# Designing a Minibinder Against the Acidic Loop of a Thioesterase

One acidic side chain stands out at this site: an aspartate in a loop, with mostly nonpolar neighbours. The target is 4-hydroxybenzoyl-CoA thioesterase from Pseudomonadota, an enzyme that splits 4-hydroxybenzoyl-CoA into 4-hydroxybenzoate and coenzyme A. The binder is a 63-residue protein of three helices. Every structure and every outcome here is the output of a computational model judging predicted interfaces; none has been measured.

Target sequence: MSHFAMQQKVLFQHCDPAGIVFYPRYFEMINAVVEQWFEESLNESFAAIIVAGDGVPTRRIDTDFPRPSRLGETLTFTLDVARLGRSSLDLRIAATCGGEARLNAELTLVRIARADGRPKPWPDAIVDVIESLPASPLGSSLSSSFNKEPSHGKG

Starting binder sequence: SGDYLSKEEMYRAIDKMAAKYPGGEAERQQMRRSMRKQVDENYDEIKKDPESEKLMREILAED

Here is the predicted structure of the unmutated complex.
Amino acid sequence: MSHFAMQQKVLFQHCDPAGIVFYPRYFEMINAVVEQWFEESLNESFAAIIVAGDGVPTRRIDTDFPRPSRLGETLTFTLDVARLGRSSLDLRIAATCGGEARLNAELTLVRIARADGRPKPWPDAIVDVIESLPASPLGSSLSSSFNKEPSHGKG
Amino acid sequence: SGDYLSKEEMYRAIDKMAAKYPGGEAERQQMRRSMRKQVDENYDEIKKDPESEKLMREILAED
């Protein structure tokens, strides 16, 4: 079971004239899931990160859309941590409707200092929260290994 | 390019969908406004989506 889930209803603004989600709206919905997760689960909102002079840009996103979503459907988005690096975070996000797969996404986020764009380590508080989460079977093995000895030094 | 639906055809599809949408008139008007905005801003990408085009043509053919 994923430790974080939220529901989002497909609204008029998400849809093309056929009542099908226009695919860029999914990225807005994914971003909402990540933002909510940071605020509710990690206790550090995106606004706080920006005020601190940092950023959390998405380095990479890979998506799959198995079936279209339609106006009026309620999508259940789940988020799982696949790997925690020193300055990076790999996430898996899925959306289902009635158990049917509608989106699968894999993202890599990187914490940076906005002044120079260089990676910054996650704060200890965030690391502690993430390491206490239930892990997915595949991700927990890889994440534990990589989190302790990153290939690049600090900084 | 002459094979794509026009913006005007897409607006007509929106009007047909709104007319049969279960809800009040305020919701139907919001549907028209939101979906017209999507077309206005993203026509070049929407017109090229084959699944959306197929469904819009089916909607347009329903009378």

The aspartate is D16 of the target. Beside it in the loop lie C15, P17, A18, G19 and I20, with F12 and Q13 on one flank and F22 on the other. In the starting design, binder helix 1 places M10 and I14 against P17 and M17 against A18. Helix 2 runs from F12, met by Q30, M31 and S34, to F22, met by Q38, N42, E45 and I46. Helix 3 supplies S52, which hydrogen-bonds to D16, while L55 and M56 cover A18. Binder D49 brings a like charge close to D16. This design is the first reference; a variant replaces it only if the modelled interface improves.

## P17 and the Q13 backbone

The first variant makes two changes, I to Y at position 14 and Q to L at position 30. The modelled interface deteriorates greatly, and the reference stays. In the reference, I14 in helix 1 rests against target P17, and Q30 in helix 2 lies against target F12. The model cannot place either new side chain reliably, so the contacts do not say which change does the harm.

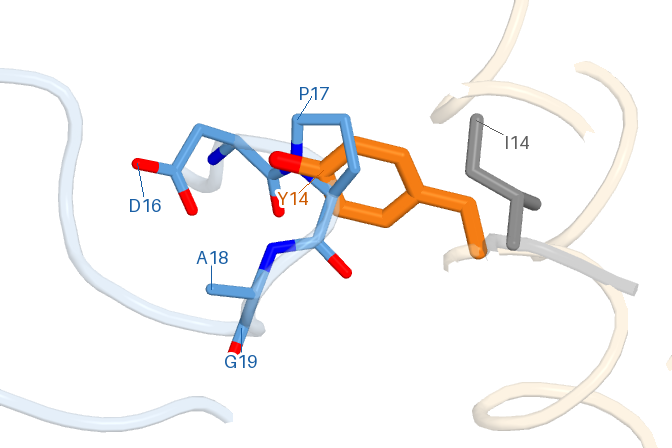
I to Y at position 14, laid onto the earlier design's pose, with the old side chain in gray, the new one in orange and target residues D16, P17, A18 and G19 in blue. The close-ups each come from a single predicted structure, whose polar contacts are dashed; the text counts only contacts that most of the models share.

Next comes Q to E at position 38, in the middle of helix 2. This too brings a large deterioration, and the change is dropped. The side chain of Q38 hydrogen-bonds to the backbone of target Q13 and also lies along F22. Glutamate is similar in size but negatively charged, and that charge probably suits this spot less well than a neutral amide. No dependable new contacts are predicted.

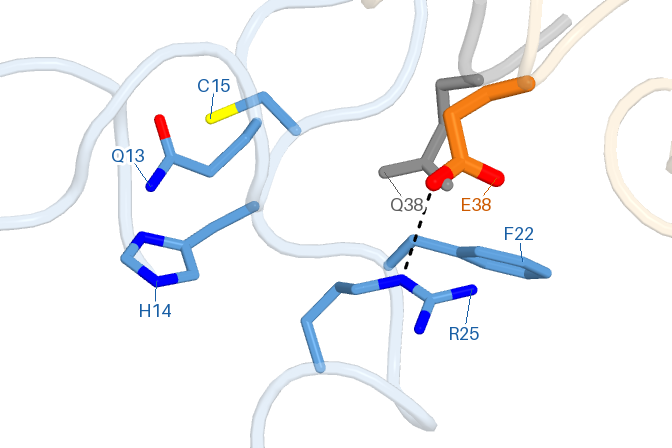
Q to E at position 38, with target residues Q13, H14, C15, F22 and R25.

## A18 and the F12 flank

Another variant has M to L at position 17, near the end of helix 1. The modelled interface improves, and L17 is carried forward into the reference. M17 lies against target A18, whereas L17 makes only light contact with P17, A18 and G19. Meanwhile I59, in helix 3, gains a contact with A18. That gain may contribute, but the contacts do not fully explain the result.

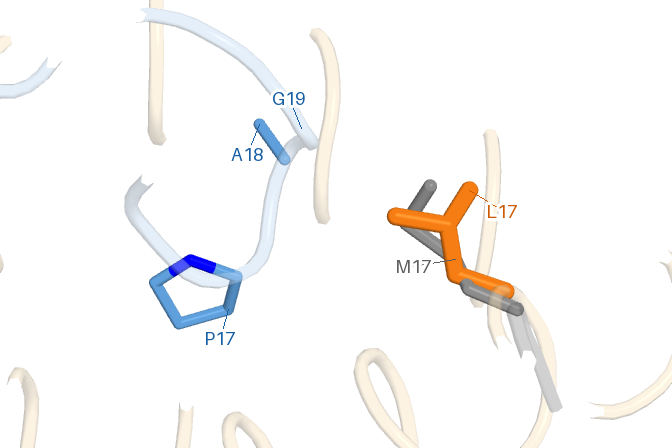
M to L at position 17, with target residues P17, A18 and G19.

On helix 2, S to Y at position 34 follows. Again the modelled interface improves, and Y34 joins L17 in the reference. The small S34 touches only target F12; the tyrosine covers both F12 and Q13. A likely reason is that a large aromatic side chain offers F12 more nonpolar surface than serine can.

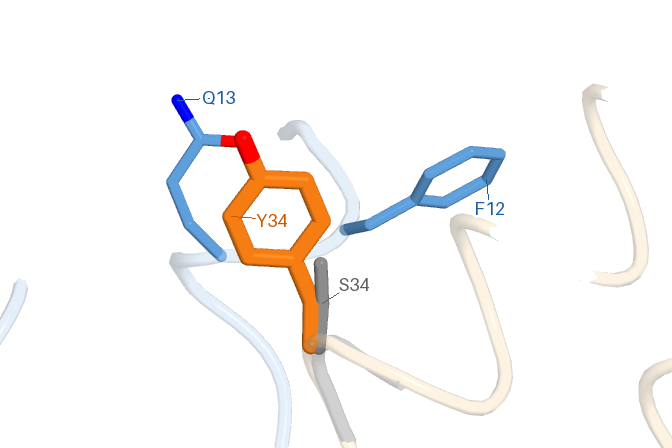
S to Y at position 34, with target residues F12 and Q13.

## Helix 3 over P17, helix 2 towards F22

Here E to Q at position 27 is paired with M to I at position 56. The modelled interface deteriorates greatly, leaving the reference as it was. E27, in helix 2, only grazes target F12, while M56, in helix 3, lies against P17 and A18. M56 has more contact to lose, but the two changes arrive together and neither new side chain is placed with confidence, so the blame cannot be assigned.

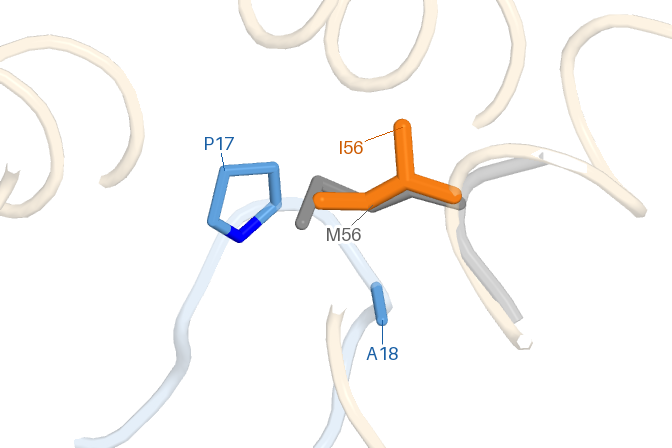
M to I at position 56, laid onto the earlier design's pose, with target residues P17 and A18.

A smaller edit, I to V at position 46, trims one carbon from a side chain near the end of helix 2. The deterioration is nonetheless large, and I46 is kept. In the reference, I46 reaches target D16, P17 and F22 together. The shorter valine probably fills that space less completely, though the model gives no reliable view of its contacts.

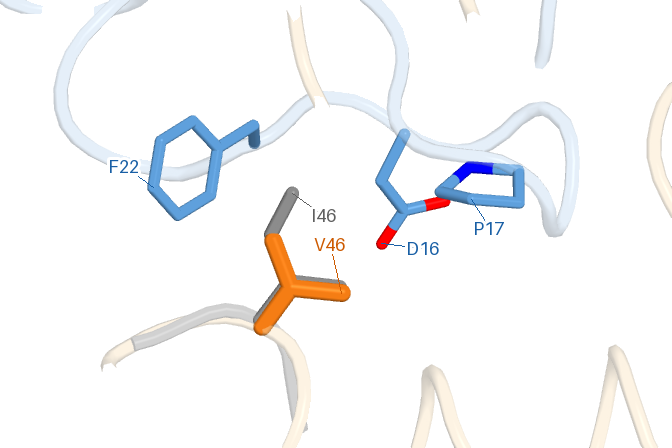
I to V at position 46, laid onto the earlier design's pose, with target residues D16, P17 and F22.

Position 27 returns alone, as E to G. The modelled interface deteriorates greatly, and E27 remains. Its slight touch on target F12 seems too small to account for such a drop. Glycine makes a helix more flexible, which may matter more here than the lost contact, but the uncertain pose cannot confirm it.

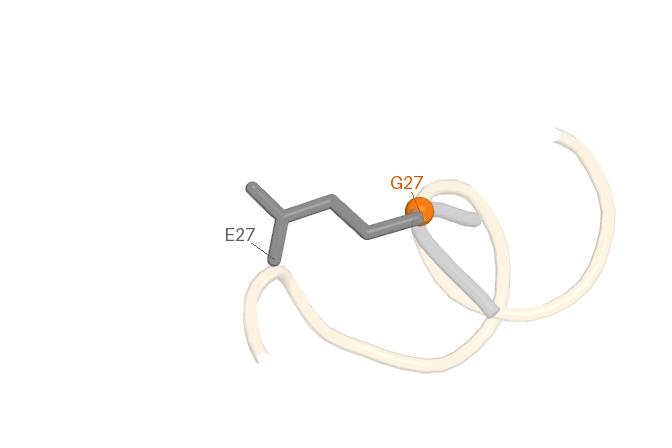
E to G at position 27, laid onto the earlier design's pose, with no target residue close enough to be drawn.

## Around D16, and back along helix 2

This variant combines D to E at position 3 with D to N at position 49. The modelled interface deteriorates, clearly but less drastically than in the previous variant, and neither change is kept. D3 sits in a loop away from the target, and E3 does too. D49 places its negative charge near target D16; N49 removes that charge and lightly touches D16 and I20. Easing the repulsion might be expected to help, yet other contacts shift. M35 gains C15 and P17, and Q38 gains a hydrogen bond to R25 but gives up the one to the Q13 backbone. M31 loses L71, and E45 loses Y23. These losses may outweigh the relief, but the pair does not show which change causes them.

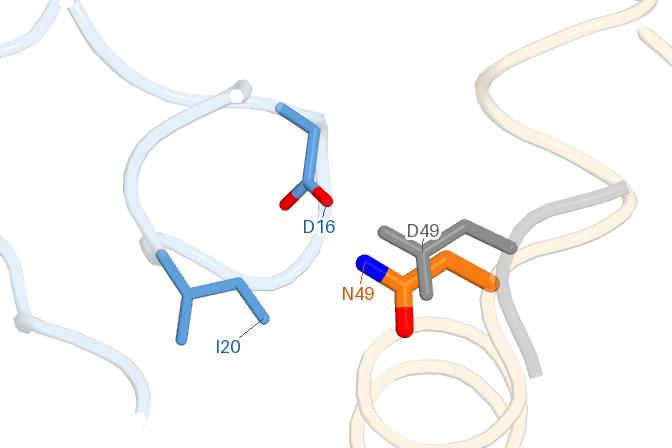
D to N at position 49, with target residues D16 and I20.

Two helix 2 positions change next: E to A at position 27 and M to L at position 31. The result is a large deterioration, and the reference stands. E27 makes its usual faint contact with target F12, while M31 lies against both F12 and L71. Leucine is nonpolar like methionine, so polarity offers no explanation at position 31. With no trustworthy pose, the two effects cannot be separated.

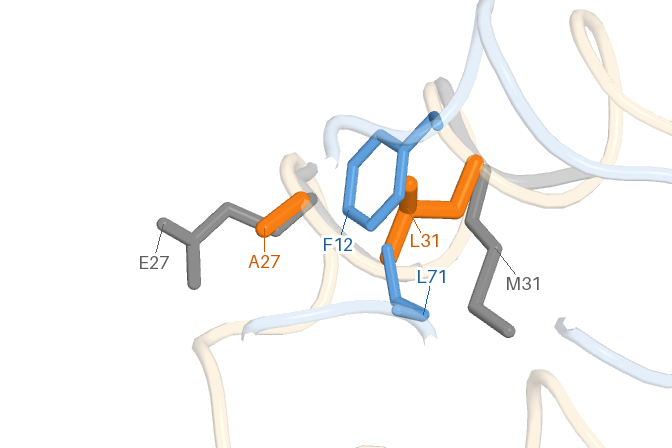
M to L at position 31 and E to A at position 27, laid onto the earlier design's pose, with target residues F12 and L71.

V to L at position 39 adds one carbon to a helix 2 side chain. Here as well the modelled interface deteriorates greatly, so V39 stays. It rests against target P17, and leucine is just as nonpolar. Size is therefore the likelier problem: the longer side chain may not fit, although the model does not resolve where it goes.

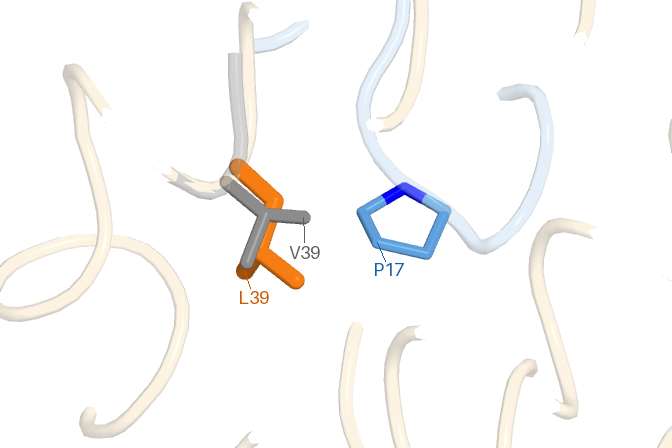
V to L at position 39, laid onto the earlier design's pose, with target residue P17.

## Helix 1 over P17 and A18

Now A to T at position 13 is combined with R to K at position 28. The modelled interface improves, and both changes enter the reference, alongside L17 and Y34. A13 only brushes target P17, while T13 lies firmly against it, and L17 now settles against A18. Neither R28 nor K28 meets the target steadily. The contacts therefore point towards T13, perhaps through its larger side chain, but the pair is never split to prove it.

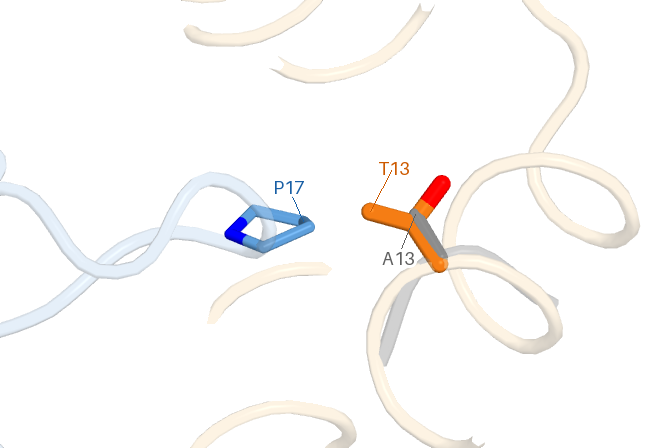
A to T at position 13, with target residue P17.

Two side chains are then cut back together, L to A at position 17 and V to A at position 39. The modelled interface deteriorates greatly, and both originals stay. L17 covers target A18 and V39 covers P17, so the variant probably loses nonpolar surface in two places. How much each loss matters is unclear.

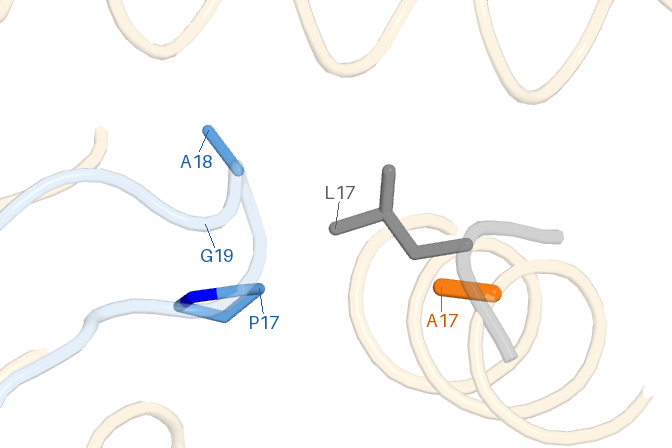
L to A at position 17, with target residues P17, A18 and G19.

L to G at position 17 goes further at one of those sites, removing the side chain altogether. The modelled interface is about unchanged, and the reference keeps L17. G17 has no steady contact with the target, and I46 also loses its contact with P17, yet the prediction hardly moves. L17's contact with A18 thus seems dispensable, which casts some suspicion on V39A in the previous variant without proving it.

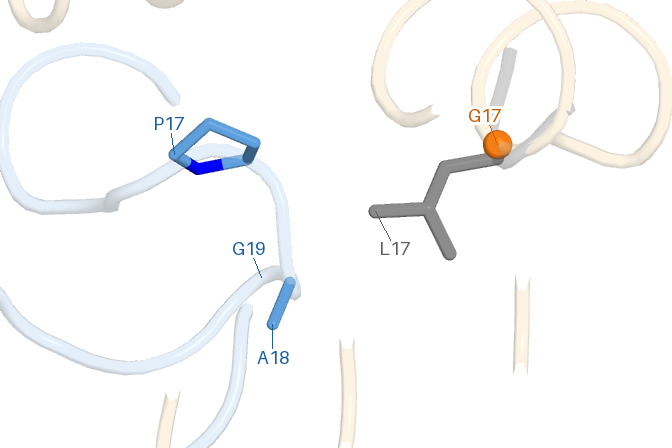
L to G at position 17, with target residues P17, A18 and G19.

I to Y at position 14 now appears on its own. The modelled interface deteriorates greatly, and I14 is retained. This shows that the tyrosine is enough to spoil the prediction without any change at position 30. I14 rests against target P17, and the much bulkier ring probably does not fit there, though its pose is uncertain.

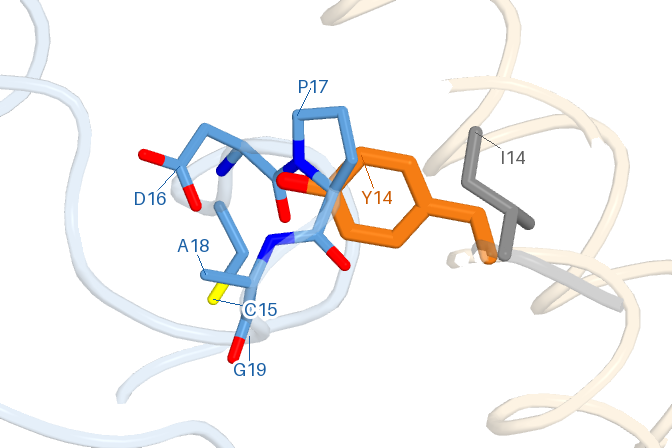
I to Y at position 14, laid onto the earlier design's pose, with target residues C15, D16, P17, A18 and G19.

## Helix 2 from F12 to F22

Y to L at position 34 is joined by N to A at position 42. Once more the deterioration is large, and neither change is adopted. Y34 covers target F12 and Q13, while N42 lies against F22. The variant gives up an aromatic ring at one end of the helix and a polar amide at the other. Either loss could matter, and the unreliable pose does not separate them.

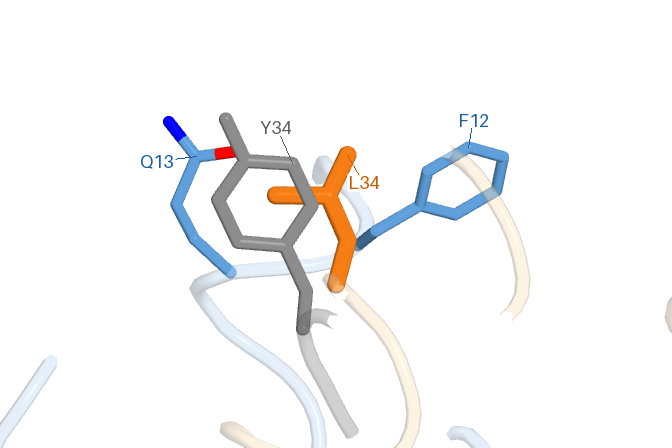
Y to L at position 34, laid onto the earlier design's pose, with target residues F12 and Q13.

Back on helix 1, the next variant is T to D at position 13. The modelled interface deteriorates greatly, and T13 stays. Threonine lies against target P17, a nonpolar residue. Aspartate puts a negative charge there, which is probably a poor match, although its exact placement is unresolved.

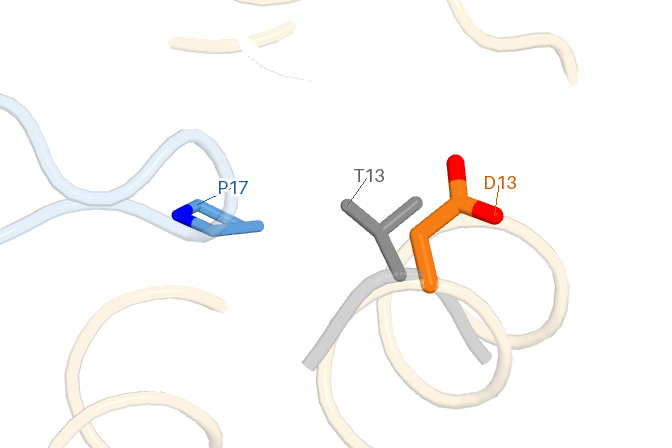
T to D at position 13, laid onto the earlier design's pose, with target residue P17.

N to V at position 42 tests that site alone. The outcome is another large deterioration, and N42 is kept. Because N42 lies against target F22, a nonpolar valine might look attractive. The prediction disagrees, perhaps because the polar amide is lost, but no recorded contact shows what that amide contributes.

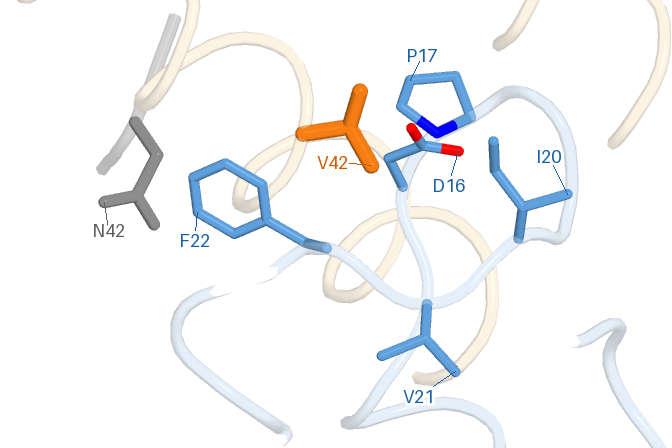
N to V at position 42, laid onto the earlier design's pose, with target residues D16, P17, I20, V21 and F22.

Finally, Q to L at position 38 revisits the centre of the helix. The modelled interface deteriorates, though less severely than with N42V, and Q38 remains. Its side chain hydrogen-bonds to the backbone of target Q13 and C15. The leucine side chain cannot do so, which is the likely cost. It keeps F22 and gains D16, and M35 gains C15, but M10 loses P17, L17 loses A18 and I46 loses D16.

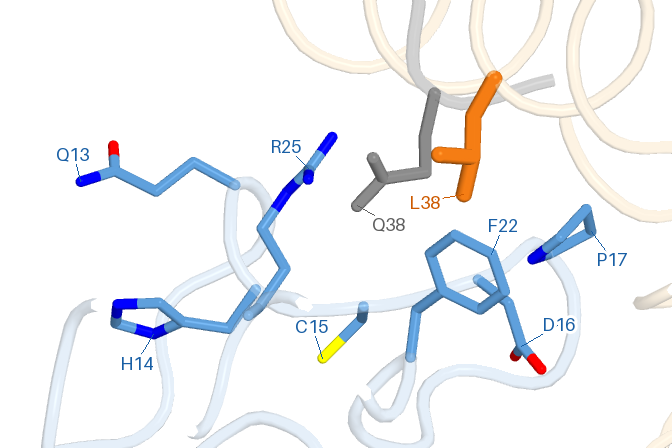
Q to L at position 38, with target residues Q13, H14, C15, D16, P17, F22 and R25.

## The finished interface

The reference now standing is the best design overall. It carries T13, L17, K28 and Y34, and its modelled interface is greatly improved over the start.

Final binder sequence: SGDYLSKEEMYRTIDKLAAKYPGGEAEKQQMRRYMRKQVDENYDEIKKDPESEKLMREILAED

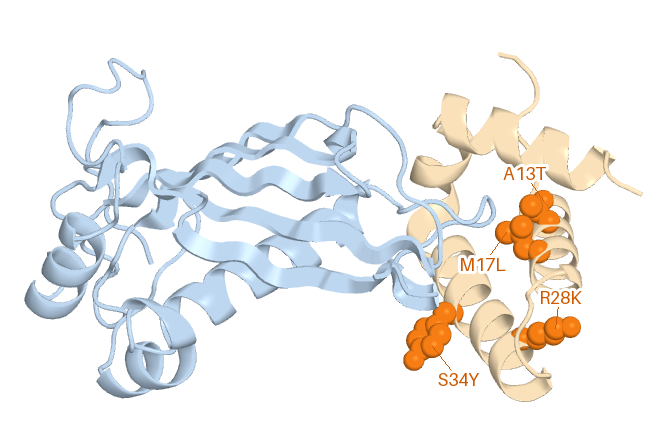
The whole final complex, with the target in pale blue, the binder in pale orange and the side chains that differ from the start as orange spheres.

## What this target wants from a binder

The predictions favor a snug nonpolar cover over target P17. I14 and V39 look particularly sensitive to size: tyrosine at 14 and leucine at 39 are each strongly disfavored. Threonine at 13 appears useful, although it arrived with K28, and aspartate there is best avoided. I46, which bridges D16, P17 and F22, is preferred over valine.

Over target F12, tyrosine at 34 is favored over serine; leucine there fared badly, but only alongside N42A. Opposite the Q13 and C15 backbone, position 38 calls for a neutral side chain that can hydrogen-bond, so both glutamate and leucine are poor choices. Asparagine at 42 is preferred over valine beside F22, for reasons the contacts leave open.

Position 17 is more tolerant. Leucine improves on methionine, yet glycine does about as well as leucine, so A18 seems to demand little from this residue. E27 is worth keeping despite its faint contact, since glycine alone is strongly disfavored. The evidence on Q30, M31 and M56 comes only from paired changes, so keeping them is a cautious choice. The same doubt covers D49: its charge near D16 looks unfavorable, but asparagine was tried only together with D3E, and that pair did not help.